# Designing a minibinder against a bacterial YCII-related domain-containing protein

Target, a YCII-related domain-containing protein: MTRYLISFNDGAMDHIPAAEMPDVGKASHEVVQEAVNAGVWVFGGGLERQRASVVATDGTVTDGPYPETKEVVGGFAVVDVATREEALVWAAKIAAGCRCAQEVRELMDDPETDAMLRAAAGR

Starting minibinder: SRREKLRESLRSLARNFSKEADRFIEALQELRAEGAPREDVEAVLKEFREMLRQHEETREAIEEMLRQ

Co-folded model of the target and the binder:
């Protein structure tokens, strides 16, 4: 089982008329429900457009994104599936529901963090 | 009305797409369980990409009609 990040950039949904956004919301949440029912949903959501901050290693906070940022995340999902091919089909379902293309990236395994999360949930 | 029929068509399209996509997930899972060769997996993906192209073209056409 491998986790995949499925994401779209800010602005990818701008072509959708405001009057249709309730239908988009319903369709996208139906896909989320299907992923939950299939046992593959980890986490995800849309990102608020209005605020980004950059926190430096010295704690200084400035407005983001970085001036050279070429891609700004608009929303994402993480799914846990057996193969990349299954992740691509889930991404296609999300793309149909959201009415925008989805990028698919494999997450690195992180057994140390996974162990921390299991220990916290067991308590 | 014509607008409501078009919206019903979009809803029907989404349901049909979801059912077809589920079939592809099931097919991929079955091929994995059988240890099928890579070429069988790629054949399923090729078929899936064709279905995606057809779905996108239909959706774009309906959405264009709704904008008019």
């Amino acid at each position: 089982m491998t986790r995949y990040l499925i994401s779209f950039n800010d602005g990818a949904m701008d072509h959708i008329p405001a009057a249709e956004m309730p239908d988009v919301g319903k369709a996208s949440h139906e896909v989320v429900q299907e992923a939950v029912n299939a046992g593959v949903w980890v986490f995800g959501g849309g990102l608020e457009r209005q605020r980004a901050s950059v926190v430096a290693t010295d704690g200084t906070v400035t407005d983001g994104p970085y001036p050279e940022t070429k891609e700004v995340v608009g929303g994402f999902a993480v799914v846990d599936v057996a193969t990349r091919e299954e992740a691509l089909v889930w991404a296609a379902k999300i793309a149909a529901g959201c009415r925008c293309a989805q990028e698919v990236r494999e997450l690195m395994d992180d057994p140390e963090t996974d162990a921390m999360l299991r220990a916290a949930a067991g308590r | 009305s014509r607008r409501e029929k078009l919206r019903e068509s979009l809803r029907s399209l989404a349901r049909n797409f979801s059912k077809e996509a589920d079939r592809f997930i099931e097919a991929l899972q079955e091929l994995r369980a059988e240890g099928a060769p890579r070429e069988d997996v790629e054949a399923v993906l090729k078929e899936f990409r064709e279905m995606l192209r057809q779905h996108e073209e239909t959706r774009e056409a309906i959405e264009e009609m709704l904008r008019q």

All structures and binding outcomes here are computational predictions, and none has been measured.

## The acidic patch at target E85 and E86

The first variant, V41L in the binder's second helix, is predicted to weaken binding. The original valine rests against target E85, whereas the leucine variant cannot be placed reliably on the target. Leucine is also hydrophobic but is longer and branches farther from the backbone, so its shape may fit poorly here.

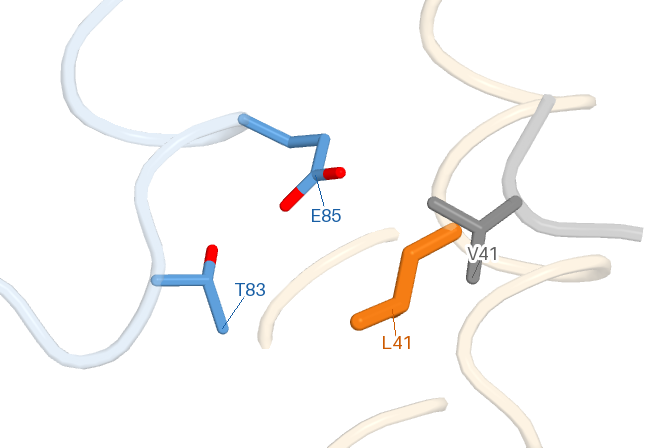
V41L beside target T83 and E85, with the old side chain in gray, the new one in orange and target residues in blue. In every panel, a dashed line is a polar contact in that particular model; the text follows the consensus of the predictions, so the two can differ.

E26A and Q29R, made together in the first helix of the starting design, are computed to be unfavorable. Binder position 26 has no lasting contact in either form. Q29 lies against target E86, and arginine keeps that contact while adding a salt bridge. These contacts do not explain the loss, and the starting design stays.

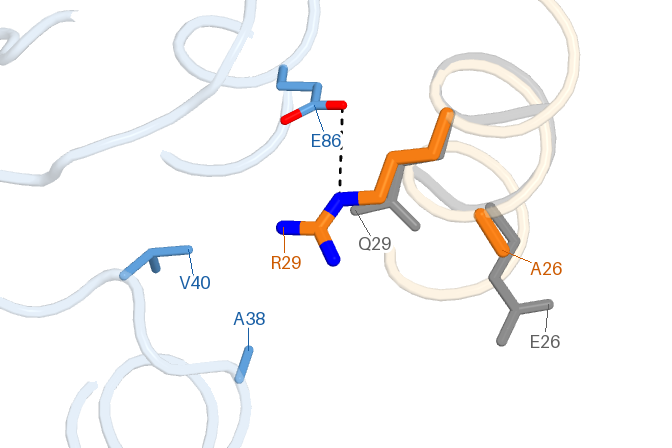
Q29R and E26A, with target A38, V40 and E86.

A variant combining E39S, V41Y and H55F in the second helix outperforms the starting design in silico. Position 39 stays clear of the target, and Y41 meets target E85 as valine did, although binder L45 loses its contact there. Farther along, H55 only grazes target A96, while the less polar F55 settles against it. Covering that alanine plausibly helps, but this variant cannot separate the replacements. All three are carried forward.

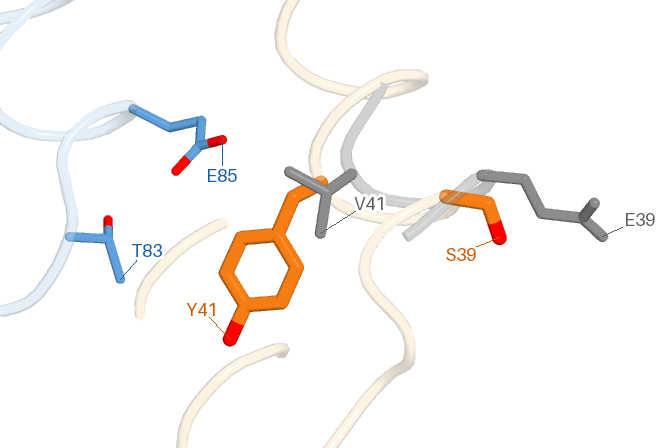
V41Y and E39S, with target T83 and E85.

Pairing Q29R with the reversal F55H brings a large predicted loss against the best design so far. R29 again forms a salt bridge to target E86, and binder I25 and L45 gain contacts with target E86 and E85, respectively. The restored histidine, however, lets go of target A96. The earlier Q29R variant lost less, which suggests that F55 matters, although the backgrounds differ.

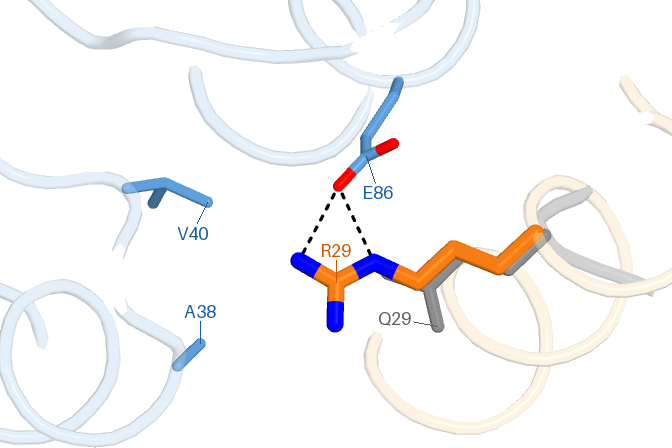
Q29R near target A38, V40 and E86.

## Along the target helix from E85 to A96

With S18W, A21E and Q29N in the first helix, predicted binding is much weaker. Beforehand, binder S18 hydrogen-bonds to target E34 and K93, A21 sits against that lysine, and Q29 just brushes target E86. The variant yields no dependable model of the complex. Larger side chains at 18 and 21 may crowd target K93, but no single replacement can be blamed.

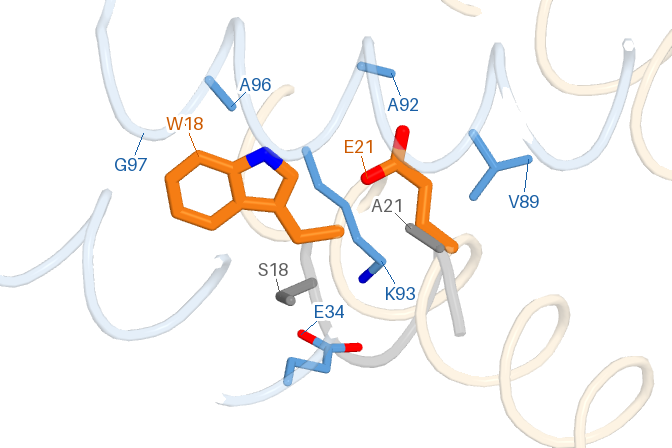
S18W and A21E among target E34, V89, A92, K93 and A96.

Y41K underperforms the best design so far in silico. Lysine stays against target E85 and adds a salt bridge to it, and binder L45 regains its contact with the same residue. The broad, rigid tyrosine ring may cover this surface better than a flexible lysine, whose charge pairing must compete with water. Tyrosine is kept.

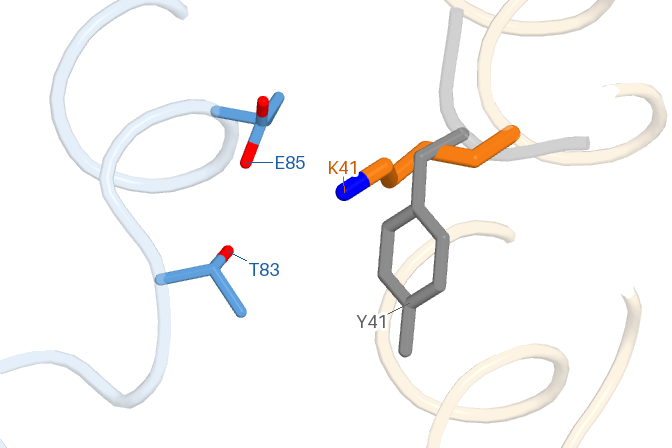
Y41K next to target T83 and E85.

R38K, near the start of the second helix, leaves predicted binding about the same. Arginine forms a salt bridge with target E85, while the shorter lysine makes no consistent contact. Binder L45 again comes to rest on that glutamate. Either the bridge contributes little or the regained contact offsets its loss, and R38 remains in the design.

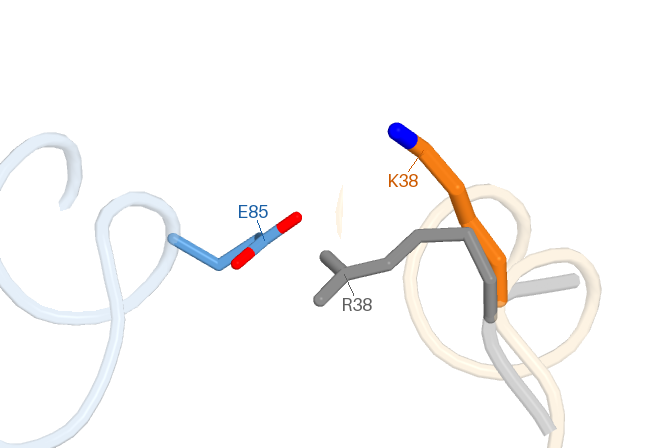
R38K shown with target E85.

L28G, in the first helix, is computed to be strongly unfavorable. Leucine lies across target E85 and E86, and with glycine the binder finds no convincing placement. Glutamates have nonpolar carbon stems that a leucine can cover. Glycine offers no such surface and tends to destabilize helices, so both effects may contribute.

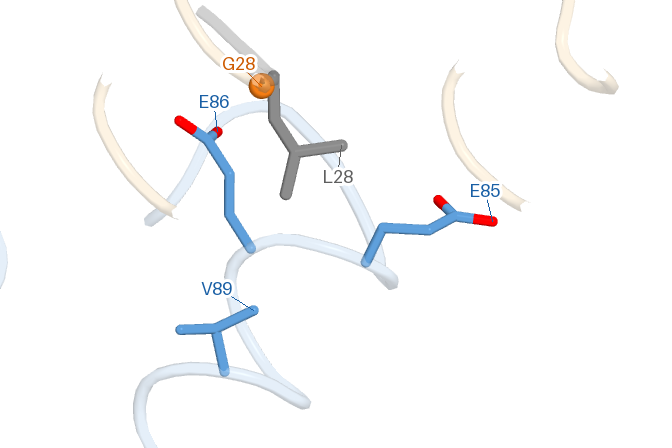
L28G opposite target E85, E86 and V89.

Q29L together with E63D is predicted to weaken binding greatly. In the best design so far, Q29 makes only glancing contact with target E86, and E63, late in the second helix, sits near the like charge of target E20. The variant's bound arrangement is uncertain. Neither old contact looks valuable enough to account for so large a loss.

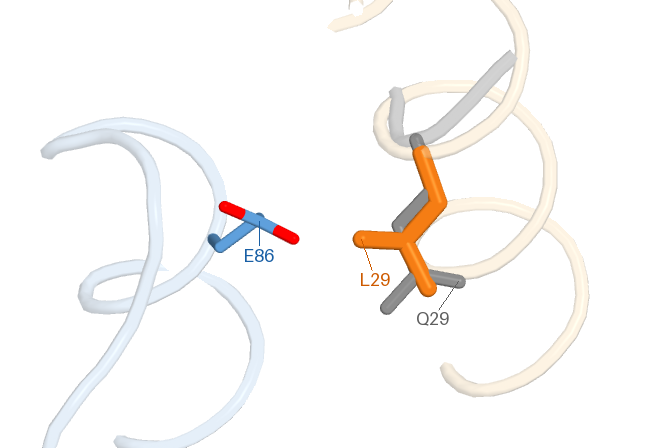
Q29L beside target E86.

The single replacement F17T produces a large predicted loss. From the middle of the first helix, phenylalanine spans target A92, K93 and A96, and no reliable complex emerges with threonine. The target's alanines and lysine stem form a nonpolar surface suited to an aromatic ring. Threonine is probably too small and polar to cover it, and it is less suited to a helix.

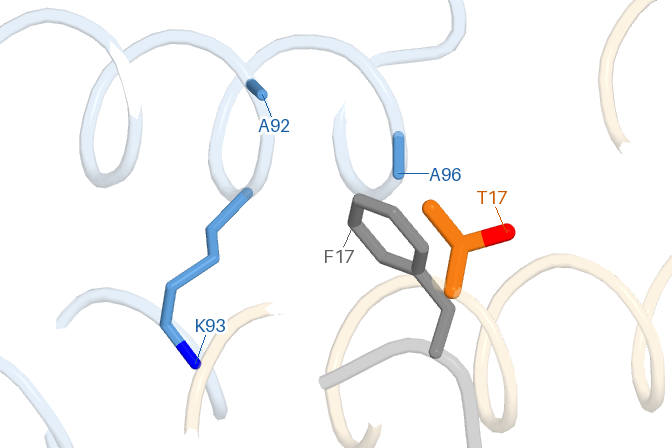
F17T facing target A92, K93 and A96.

## The charged edge at target E20, D23 and R99

R7E with E63F makes little difference in silico. Binder position 7 gives up faint contacts with target A19 and D23. F63 removes a negative charge near target E20 and leans on target R99. Nearby, binder R67 gains a salt bridge to target E20, and binder R59 hydrogen-bonds to the backbone of target A96 but approaches the positive charge of target R99.

Meanwhile, the binder loses R11's salt bridge to target D23, F17's contact with target A92 and a hydrogen bond from S18 to target K93. The gains and losses may cancel, and neither replacement is kept.

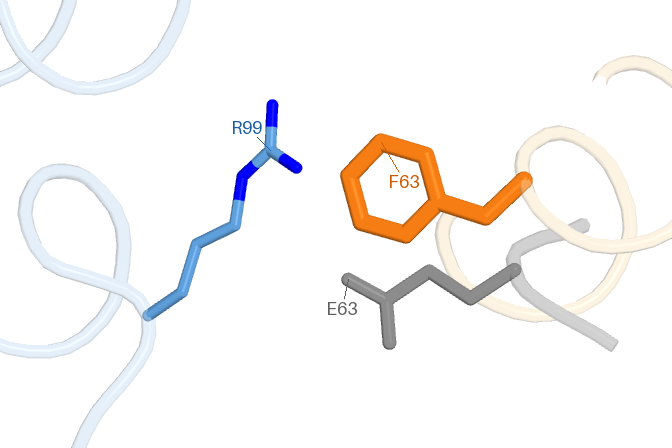
E63F alongside target R99.

Predicted binding is far weaker when R11E and Q29E are introduced in the first helix. R11 had lain against target D23 in a salt bridge, and Q29 had lightly touched target E86. The variant has no trustworthy bound position. Each replacement puts a negative charge near an acidic target residue, so repulsion at either site is a reasonable explanation.

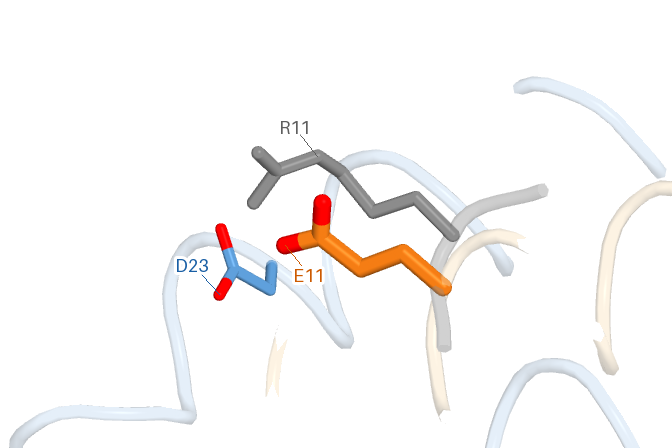
R11E shown with target D23.

## Around target K93 and A96

S18Q combined with E42K is predicted to strengthen binding. Glutamine gives up serine's hydrogen bond to target E34, but it lies along target K93 and hydrogen-bonds to both its side chain and its backbone. Binder I25 also reaches that lysine, and Q29 gains a hydrogen bond to target E86.

Position 42, in the second helix, has no stable contact before or after. Q18 therefore seems the likelier source of the gain, although K42 could help through longer-range charge effects. Both replacements join the best design so far.

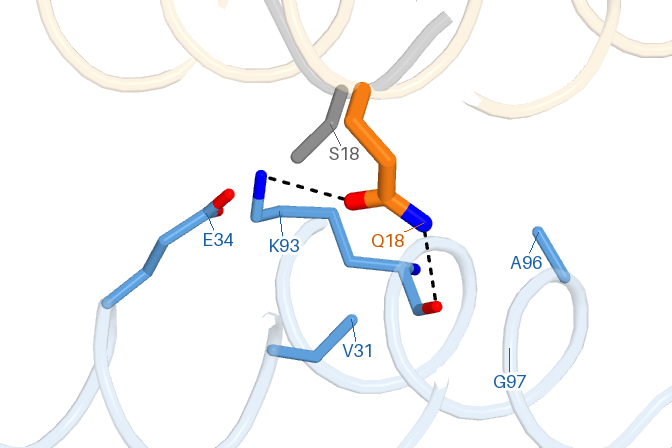
S18Q among target V31, E34, K93, A96 and G97.

A14I, in the first helix, gives a large predicted gain. Alanine makes no lasting contact, whereas isoleucine reaches target A96, and binder L10 now rests against target R99. Position 14 is about one helical turn from F17, so the larger side chain probably extends the hydrophobic cover that F17 and F55 provide around that target alanine. The gain belongs to this replacement alone, and I14 is carried forward.

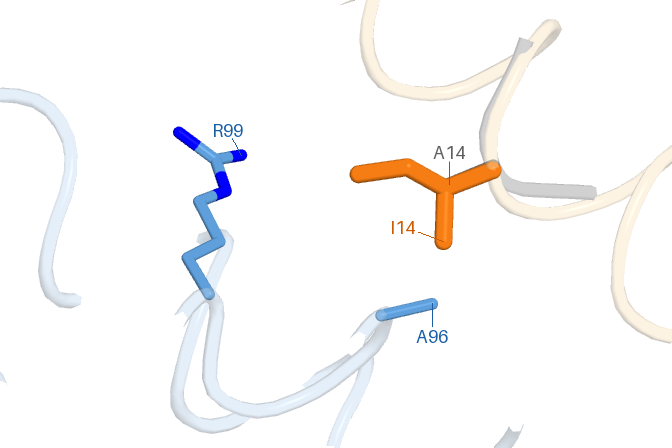
A14I near target A96 and R99.

A variant with the reversals I14A and K42E, plus M65E, is computed to be unfavorable. The contact between binder position 14 and target A96 disappears, as does that between L10 and target R99. Positions 42 and 65 do not engage the target in either form. The loss fits a role for isoleucine, though the other replacements may affect its size.

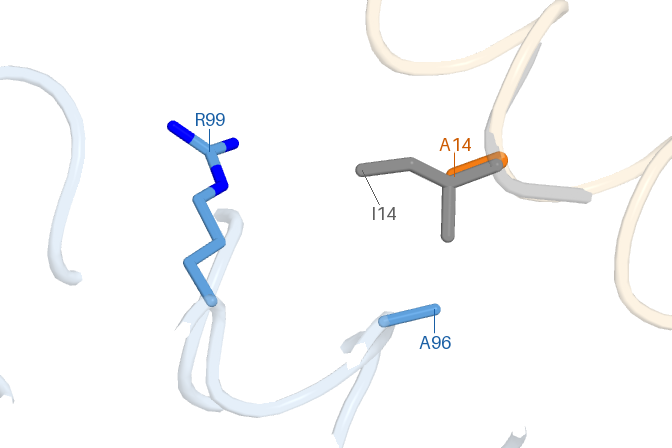
I14A with target A96 and R99.

## The first helix, from target D23 to K93

R7A is roughly neutral in silico. Near the binder's amino terminus, arginine only skims target A19, E20 and D23, and alanine makes no regular contact. Merely being near these acidic residues appears to add little. The design keeps R7.

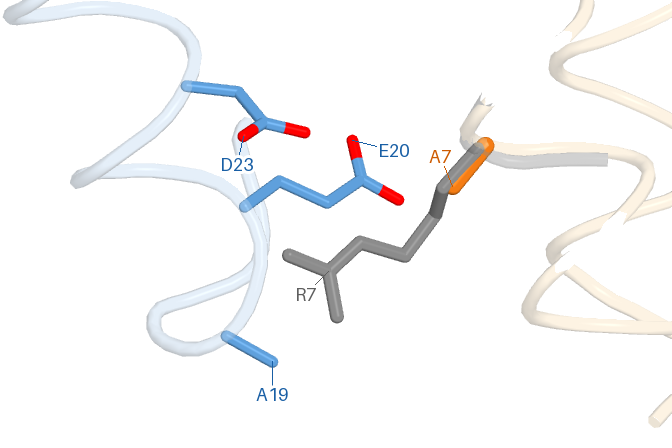
R7A near target A19, E20 and D23.

With R11Q, predicted binding is essentially unchanged. Glutamine still lies against target D23 and substitutes a hydrogen bond for the salt bridge, while binder Q29 loses its hydrogen bond to target E86. A neutral polar partner thus seems sufficient at position 11, and the earlier R11E variant probably suffered from more than a missing salt bridge. R11 is retained.

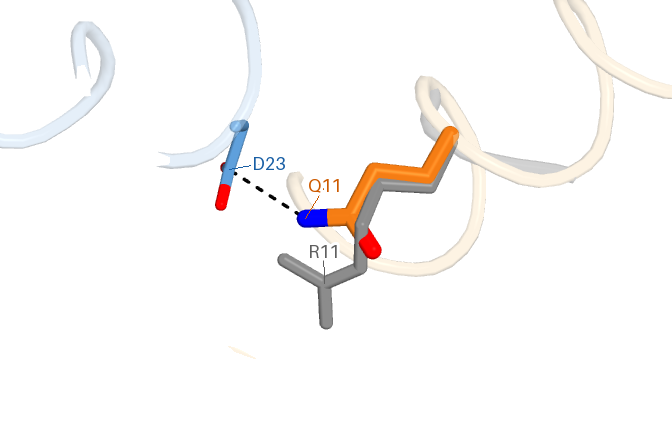
R11Q beside target D23.

The combination of F17Q, Q18E and D22Y underperforms the best design so far by a wide margin in silico. Before the change, F17 covers target A92 and A96, Q18 hydrogen-bonds to target K93, and D22 forms a salt bridge with that lysine despite lying near target E34. Afterward, the complex cannot be modelled with confidence. Given F17T, losing the ring may be enough to explain this, but the effects at 18 and 22 cannot be separated from it.

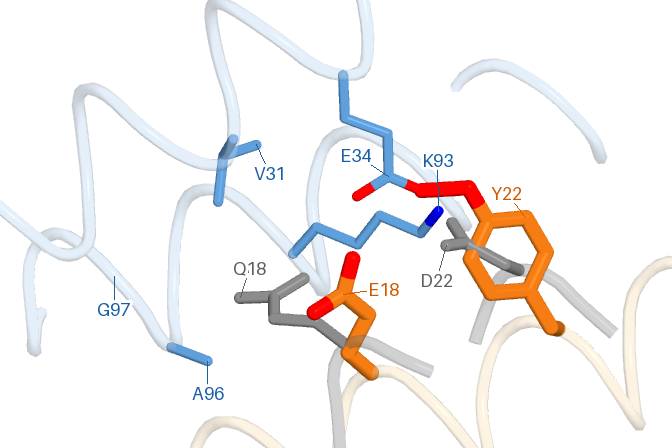
Q18E and D22Y, with target V31, E34, K93 and A96.

A21W is predicted to weaken binding sharply. Alanine's methyl group sits against target K93, and the tryptophan variant has no well-defined binding position. Lying between binder F17 and I25 on the contact face, this site probably has too little room for a bulky ring. That would also fit the loss in the variant containing A21E.

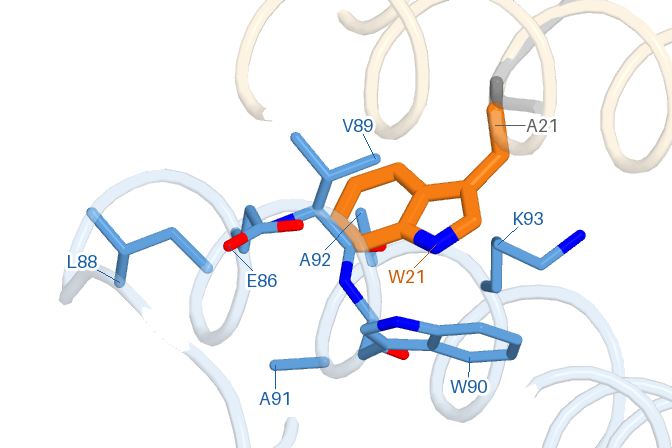
A21W laid onto the earlier design's pose, with target V89, W90, A92 and K93 among the residues drawn.

## The complete interface

The best design overall carries A14I, S18Q, E39S, V41Y, E42K and H55F. Its predicted binding is much stronger than that of the starting design, and its interface is modelled with confidence.

Final minibinder: SRREKLRESLRSLIRNFQKEADRFIEALQELRAEGAPRSDYKAVLKEFREMLRQFEETREAIEEMLRQ

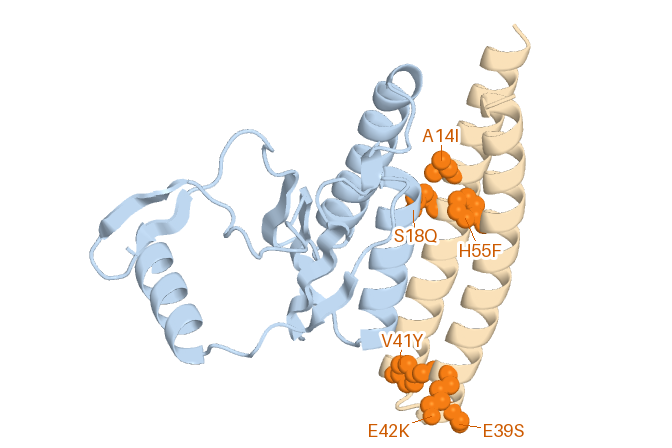
The whole final complex, with the target in pale blue, the binder in pale orange and side chains that differ from the start as orange spheres.

The predictions favor hydrophobic coverage of the target helix around V89, A92 and A96. The clearest evidence is for isoleucine at binder position 14 and phenylalanine at 17, while F55 is supported only by combined replacements. Binder I25 and F48 continue this surface over target V89, W90 and A92, but neither is tested.

Around target K93, the models favor a small residue at 21 and, less certainly, a glutamine at 18, with D22 supplying a salt bridge. At target E85 and E86, they favor leucine at 28 and tyrosine over lysine at 41. Opposite target D23, either arginine or glutamine serves at 11, and the peripheral positions 7 and 38 tolerate the replacements tried.

The predictions argue against shrinking binder positions 14, 17 or 28, adding bulk at 21 or placing leucine at 41. Acidic residues facing target D23 and E86 look unfavorable together. Glutamine is the cautious choice at 29, since every variant that replaces it underperforms, though always alongside other changes. Added salt bridges to target E85 or E86 bring no predicted gain in these variants, so the better-supported priority is a close nonpolar fit around target A96.